Biochemist: The target is the anti-sigma factor antagonist from Clostridiales Family XVII. Incertae Sedis.

Target sequence: MTIVHAVQGKTILVALRGELDLKTADPLREALDALVDRYSDKHLTIDLTDVEFIDSSGLGVLLGRYRRLKPTGRHLSLTGVRPAVRSVLELAGLDAIIPITDAPKGRSESITP

Starting binder: MAKYQKLYNSLDSPDFAKLVKEMGLDTSAYDELIDYAAEKDPKVGKKIKRNAKKFEKYLKKKGYSEEETIIVVIIFILAMIRFYLGNN

Modelled complex:
Amino acid sequence: MTIVHAVQGKTILVALRGELDLKTADPLREALDALVDRYSDKHLTIDLTDVEFIDSSGLGVLLGRYRRLKPTGRHLSLTGVRPAVRSVLELAGLDAIIPITDAPKGRSESITP
Amino acid sequence: MAKYQKLYNSLDSPDFAKLVKEMGLDTSAYDELIDYAAEKDPKVGKKIKRNAKKFEKYLKKKGYSEEETIIVVIIFILAMIRFYLGNN
Repeated sequence: MTIVHAVQGKTILVALRGELDLKTADPLREALDALVDRYSDKHLTIDLTDVEFIDSSGLGVLLGRYRRLKPTGRHLSLTGVRPAVRSVLELAGLDAIIPITDAPKGRSESITP
Repeated sequence: MAKYQKLYNSLDSPDFAKLVKEMGLDTSAYDELIDYAAEKDPKVGKKIKRNAKKFEKYLKKKGYSEEETIIVVIIFILAMIRFYLGNN
């Protein structure tokens, strides 16, 4: 599993590569905790573009980070969620509490009524 | 749910999978946890049962062993219980 991050304003963007499963859940949890502790005033966005598979151990990491951030007024969002991963998130109902944003394909058109 | 309280509290722990194995849990744990959810809210219990079955099929397609499937499905059910029935 590859984990890289960048700070973008008030958000830590974390890009993952590999599978979120039993083997990767613990290292991922540790890495995310270190980042949210280091940048204690920032929100967390996890980019799943290069993630084709998630199981419930991965879901547990995501839910746990959501719950850890919430008391401090910080939020977790997901982006780049592939259809197979989205289906698993929807089965667990996590799409109802963790926002899933589309990967940037361009911003909304500048025409605003 | 007292039987599963330590496991539920460990859902965000690095040792969760080991705890499931040490408890010797099998597929009967699915029914016990789903029954707990249904006693709290029958609609949630039904949703968990249906979605856990779909998730189990997904894991089998990915080639998970029976032992791996049990661990991962128990995590799934506990996560759904926490989400739909938990206040923390």

All structures here, and all effects of edits on binding, are computed rather than measured.

The first variant changes binder Ile75 to Arg, in helix 5. How does it fare?

Structural biologist: It is predicted to bind more weakly. Ile75 rests against target Ser56 and Ser57, whereas the Arg variant cannot be placed on the target with confidence. A long, charged side chain may fit poorly there, but there are no reliable new contacts to show it. The starting design remains the baseline.

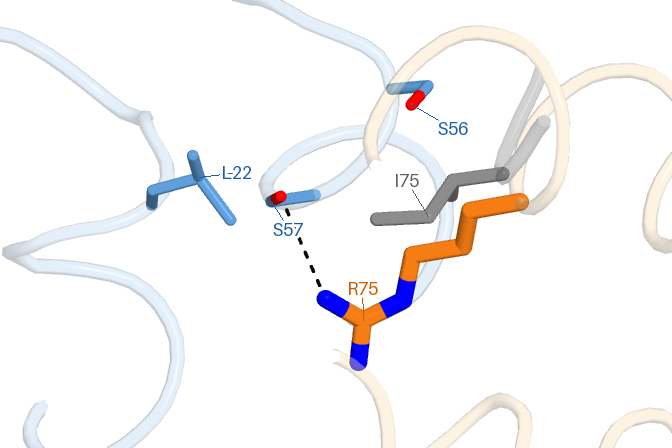
Binder Ile75 to Arg near target Leu22, Ser56 and Ser57, with the old side chain gray, the new one orange and target residues blue. Dashes in these pictures mark polar contacts in a single prediction; a bond that most other predictions lack is treated as absent in the text.

Biochemist: What about binder Ala79 to Ile, one turn along that helix?

Structural biologist: That is a large predicted gain. Ala79 only grazes target Leu63, while Ile79 fits against target Ser56, Leu59 and Leu63. The larger hydrophobic side chain probably fills space that a methyl group leaves empty, shielding the leucines from water. The baseline now carries Ile79.

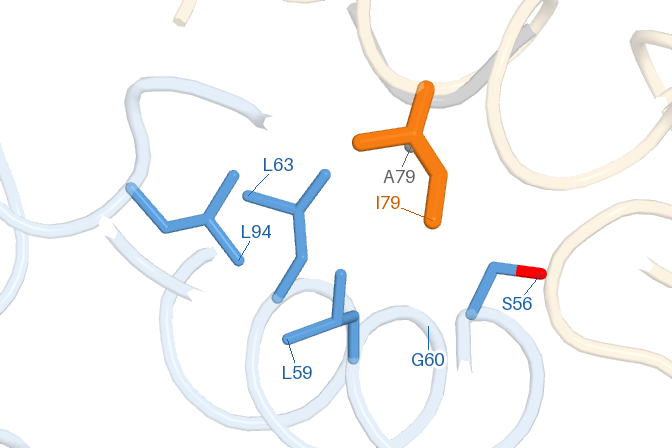
Binder Ala79 to Ile, with target Ser56, Leu59, Gly60, Leu63 and Leu94.

Biochemist: And binder Val72 to Asn, also in helix 5?

Structural biologist: It is expected to reduce affinity, so Val72 stays. Valine lies against target Leu22, Asp55 and Ser56, and its backbone hydrogen-bonds to Ser56. Asparagine adds hydrogen bonds to Asp55 and Ser56, but both it and binder Glu68 lose touch with Leu22. The new bonds apparently do not repay the lost nonpolar contact and the cost of taking an amide out of water.

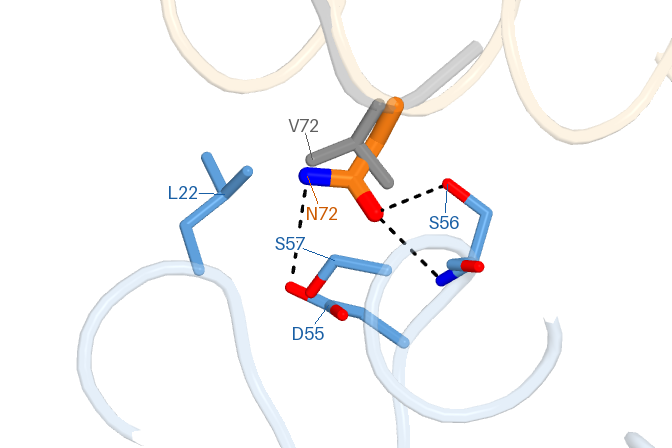
Binder Val72 to Asn, with target Leu22, Asp55, Ser56 and Ser57.

Biochemist: In a loop of the binder, what does Asp12 to Trp do?

Structural biologist: It makes a far poorer predicted binder. Asp12 forms salt bridges with target Arg29 and Arg65. Tryptophan gives these up and lies across target Gly60, Leu63, Gly64 and Arg67, while binder Arg82 and Asn88 lose their contacts with Arg67. Covering more surface seems a poor substitute for pairing charges, and the baseline keeps Asp12.

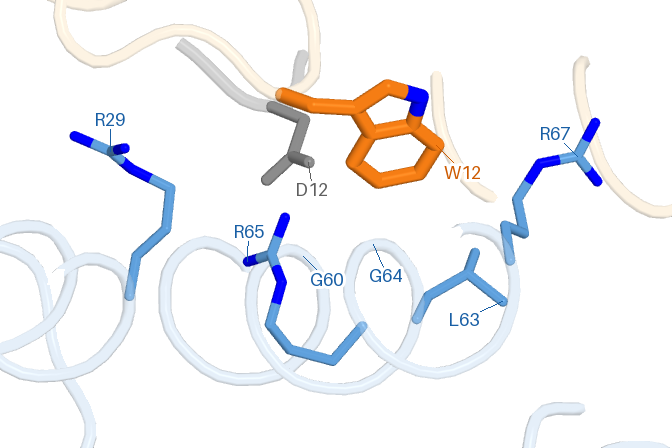
Binder Asp12 to Trp, with target Arg29, Gly60, Leu63, Gly64, Arg65 and Arg67.

Biochemist: How about Asp12 to Glu at the same binder position?

Structural biologist: That edit is predicted to be harmful, though less so than tryptophan. Glutamate retains the salt bridge to target Arg65 and touches target Gly64, but the bridge to target Arg29 is gone. Since the charge is unchanged, the extra methylene probably puts the carboxylate out of position. Asp12 stays.

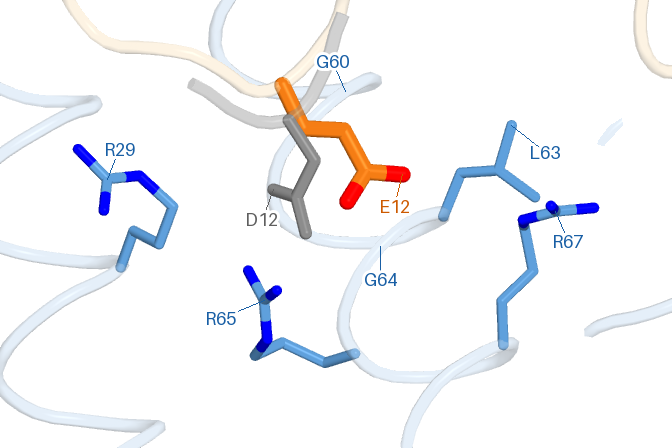
Binder Asp12 to Glu, with target residues including Arg29, Gly64 and Arg65.

Biochemist: Back in helix 5, what comes of binder Phe83 to Ile?

Structural biologist: This variant is predicted to bind more tightly. Phenylalanine contacts target Gly93, Ala96 and Ile97; isoleucine settles against target Leu94 and Ile97. Nearby, binder Arg82 gains contact with target Leu63 and binder Tyr84 with target Gly93, although binder Asn88 loses its backbone hydrogen bond to target Arg67. The smaller, branched side chain may let this end of the helix sit more snugly. Ile83 joins Ile79 in the baseline.

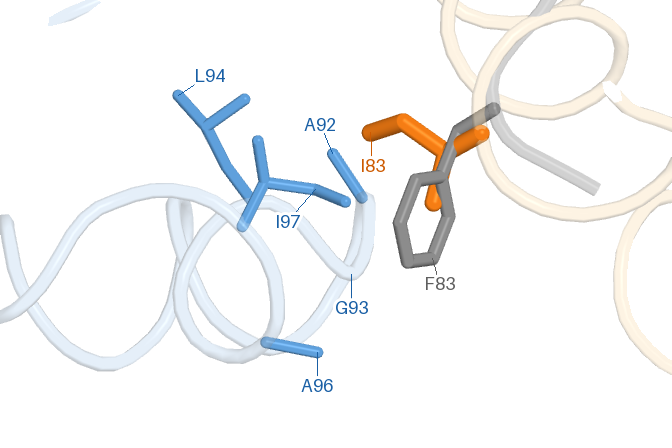
Binder Phe83 to Ile, with target Ala92, Gly93, Leu94, Ala96 and Ile97.

Biochemist: What happens with binder Tyr58 to Ile, in helix 4?

Structural biologist: Predicted binding is about the same. Tyrosine leans on target Phe53 and Val88 and hydrogen-bonds to the backbone of target Ile54. Isoleucine keeps only the Phe53 contact, which suggests that the ring and its hydroxyl bring little net benefit. The baseline is unchanged.

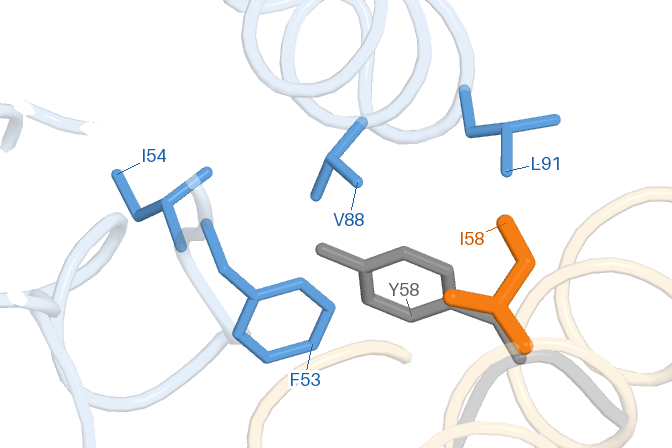
Binder Tyr58 to Ile, with target Phe53, Ile54, Val88 and Leu91.

Biochemist: And binder Tyr84 to Asn, toward the end of helix 5?

Structural biologist: The edit is predicted to be harmless, with no gain either. Tyr84 sits against target Gly93, while asparagine makes no lasting contact with the target. Touching that glycine therefore seems dispensable, though Tyr84 stays in the baseline.

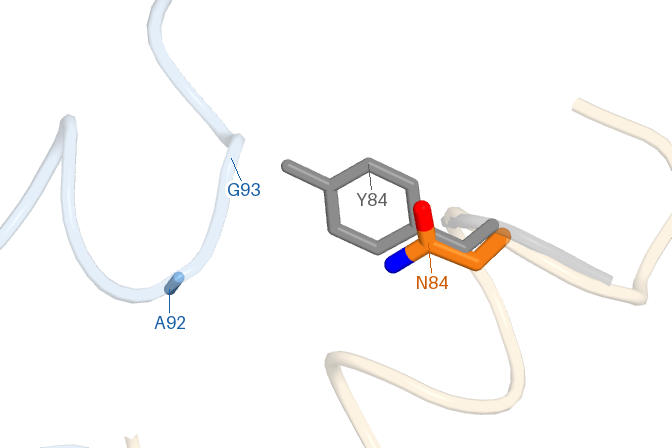
Binder Tyr84 to Asn, with target Ala92 and Gly93.

Biochemist: Earlier in that helix, how does binder Ile71 to Leu compare?

Structural biologist: Expected affinity hardly moves. Ile71 just brushes target Leu22, and leucine makes fuller contact with it. That closer fit brings no evident benefit, for reasons the contacts do not reveal. The edit is not carried forward.

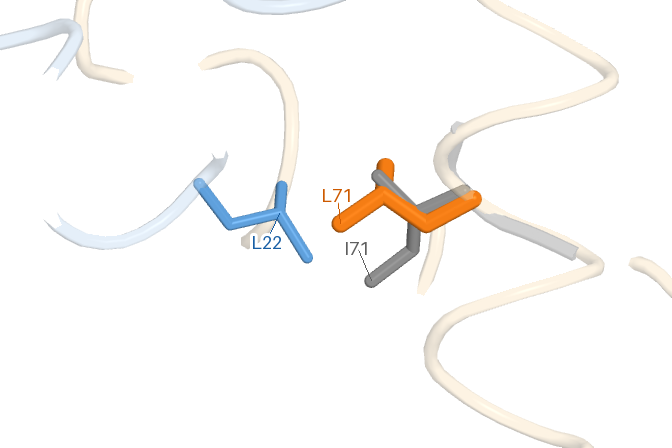
Binder Ile71 to Leu, with target Leu22.

Biochemist: What if the edit is binder Tyr84 to Gln?

Structural biologist: It is predicted to be neutral. The tyrosine's contact with target Gly93 gives way to a glancing approach to target Ala92 and Gly93. Together with the asparagine variant, this suggests that the position does not need an aromatic ring. The baseline keeps Tyr84.

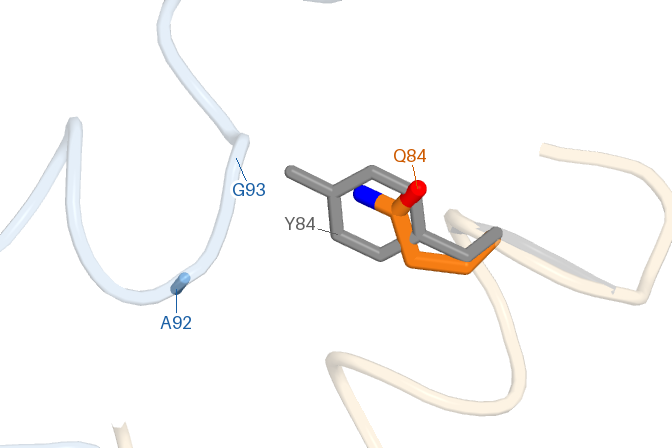
Binder Tyr84 to Gln, with target Ala92 and Gly93.

Biochemist: Returning to the binder loop, what does Asp12 to Ile give?

Structural biologist: A large predicted loss. Isoleucine touches target Gly64 but cannot form the aspartate's salt bridges with target Arg29 and Arg65. The variants here fit one reading: glutamate keeps part of the charge pairing and costs less, while tryptophan and isoleucine remove it and cost much more. Asp12 is retained.

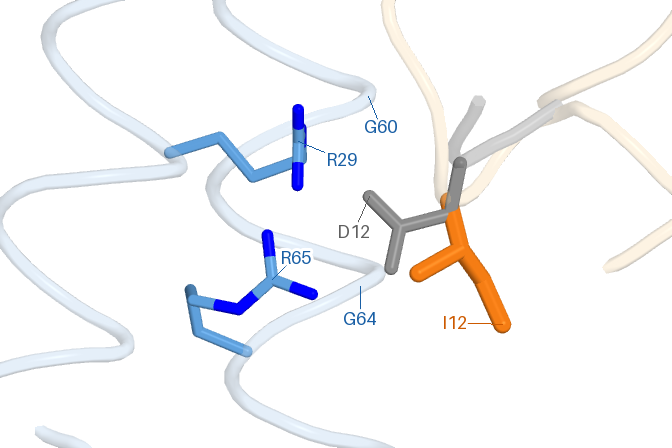
Binder Asp12 to Ile, with target Arg29, Gly60, Gly64 and Arg65.

Biochemist: How does binder Lys62 to Arg, in helix 4, turn out?

Structural biologist: It is predicted to bind about as well as the baseline. Either side chain forms a salt bridge with target Glu19 and lies along target Phe53. Both offer a positive charge on a long, flexible stem, which probably makes them interchangeable here. Lys62 stays.

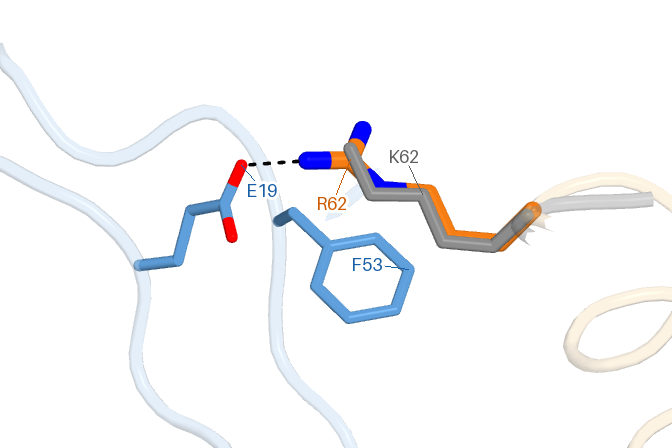
Binder Lys62 to Arg, with target Glu19 and Phe53.

Biochemist: And binder Phe76 to Asn, in the middle of helix 5?

Structural biologist: That is expected to reduce affinity sharply. The phenyl ring nestles against target Ser56, Leu91 and Ala92, whereas asparagine scarcely reaches Ser56 and Ala92. Binder Ile75 also loses its contact with target Ser57. A short polar side chain likely leaves a gap over this largely nonpolar patch and loosens the packing next door. The baseline keeps Phe76.

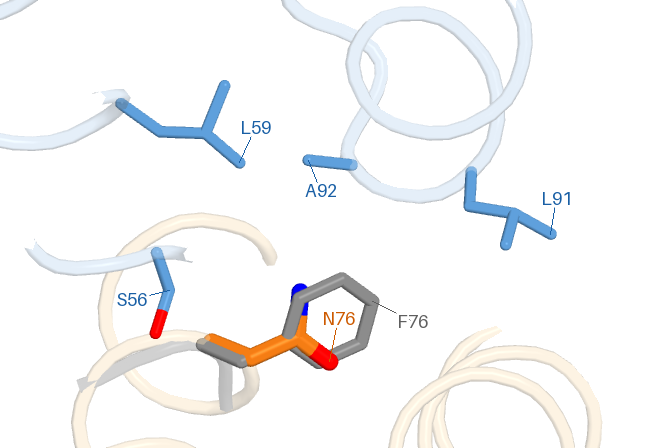
Binder Phe76 to Asn, with target Ser56, Leu59, Leu91 and Ala92.

Biochemist: What about binder Ala2 to Ser, in helix 1?

Structural biologist: No real change in binding is predicted. Neither residue makes a persistent contact with the target, so the added hydroxyl presumably has little bearing on the interface. Ala2 remains.

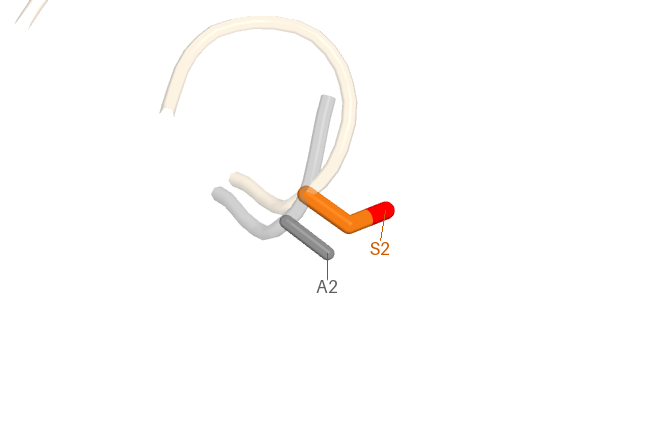
Binder Ala2 to Ser, with no target residue close enough to be drawn.

Biochemist: In helix 5 again, what is the effect of binder Ile83 to Gly?

Structural biologist: The variant is predicted to bind far more weakly. The isoleucine's contacts with target Leu94 and Ile97 vanish, and glycine only skims target Leu63 and Arg67. Farther away, binder Asp12 loses its salt bridges to target Arg29 and Arg65, and binder Val72 parts from target Asp55.

Removing the side chain seems to shift the whole binder, and glycine may also weaken the helix. With phenylalanine ranking below isoleucine too, the site appears to favor hydrophobic bulk of a particular shape. Ile83 stays.

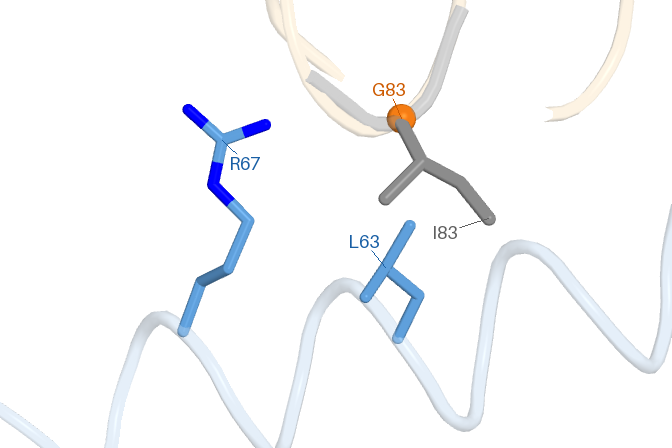
Binder Ile83 to Gly, with the old binder laid onto the new pose beside target Leu63 and Arg67.

Biochemist: And binder Tyr58 to Arg, in helix 4?

Structural biologist: It is a comparable predicted binder. Arginine gives up the tyrosine's contacts with target Phe53, Ile54 and Val88 and hydrogen-bonds to target Ser87 instead. That bond may offset the losses, but since isoleucine is also tolerated, the simpler inference is that this position is permissive. Tyr58 is kept.

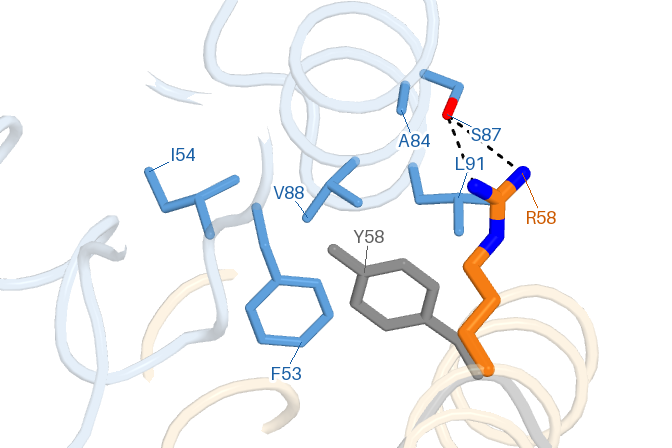
Binder Tyr58 to Arg, with target residues including Phe53, Ile54, Ser87 and Val88.

Biochemist: Which design ranks highest overall?

Structural biologist: The one carrying Ala79 to Ile and Phe83 to Ile. It is a far better predicted binder than the start, and its interface is modelled with confidence.

Its sequence is: MAKYQKLYNSLDSPDFAKLVKEMGLDTSAYDELIDYAAEKDPKVGKKIKRNAKKFEKYLKKKGYSEEETIIVVIIFILIMIRIYLGNN

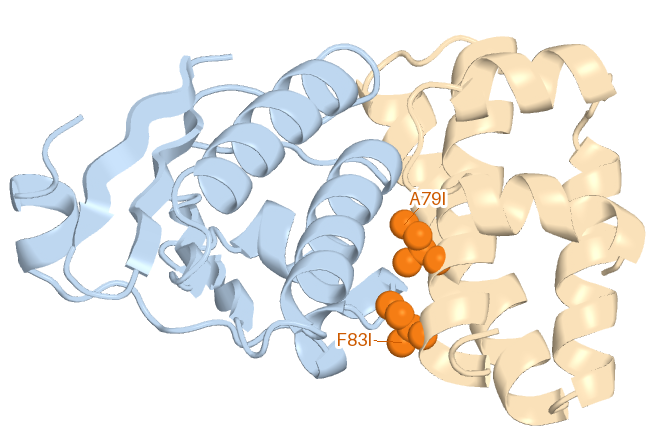
The whole final complex, with the target pale blue, the binder pale orange and the side chains changed by Ala79 to Ile and Phe83 to Ile as orange spheres.

Biochemist: So what does this target want from a binder?

Structural biologist: The predictions favor a well-fitted hydrophobic face on binder helix 5. That means Val72 against target Leu22, the ring of Phe76 against target Leu91 and Ala92, Ile79 against target Ser56 and Leu59, and Ile83 against target Leu94 and Ile97. Binder Ile75 is also preferred to arginine, though the structural reason is less certain. Beside this face, they favor a short acidic side chain, binder Asp12, bridging target Arg29 and Arg65.

There is more freedom at binder positions 58 and 84, and conservative edits at 2, 62 and 71 are predicted to be harmless. Other binder residues at the interface, such as Phe55 and Tyr64, are not varied, so their importance remains open.

The predictions argue against putting polar or very small residues on the central hydrophobic face, even where hydrogen bonds are gained, and against lengthening the loop aspartate or trading its charge for nonpolar contact.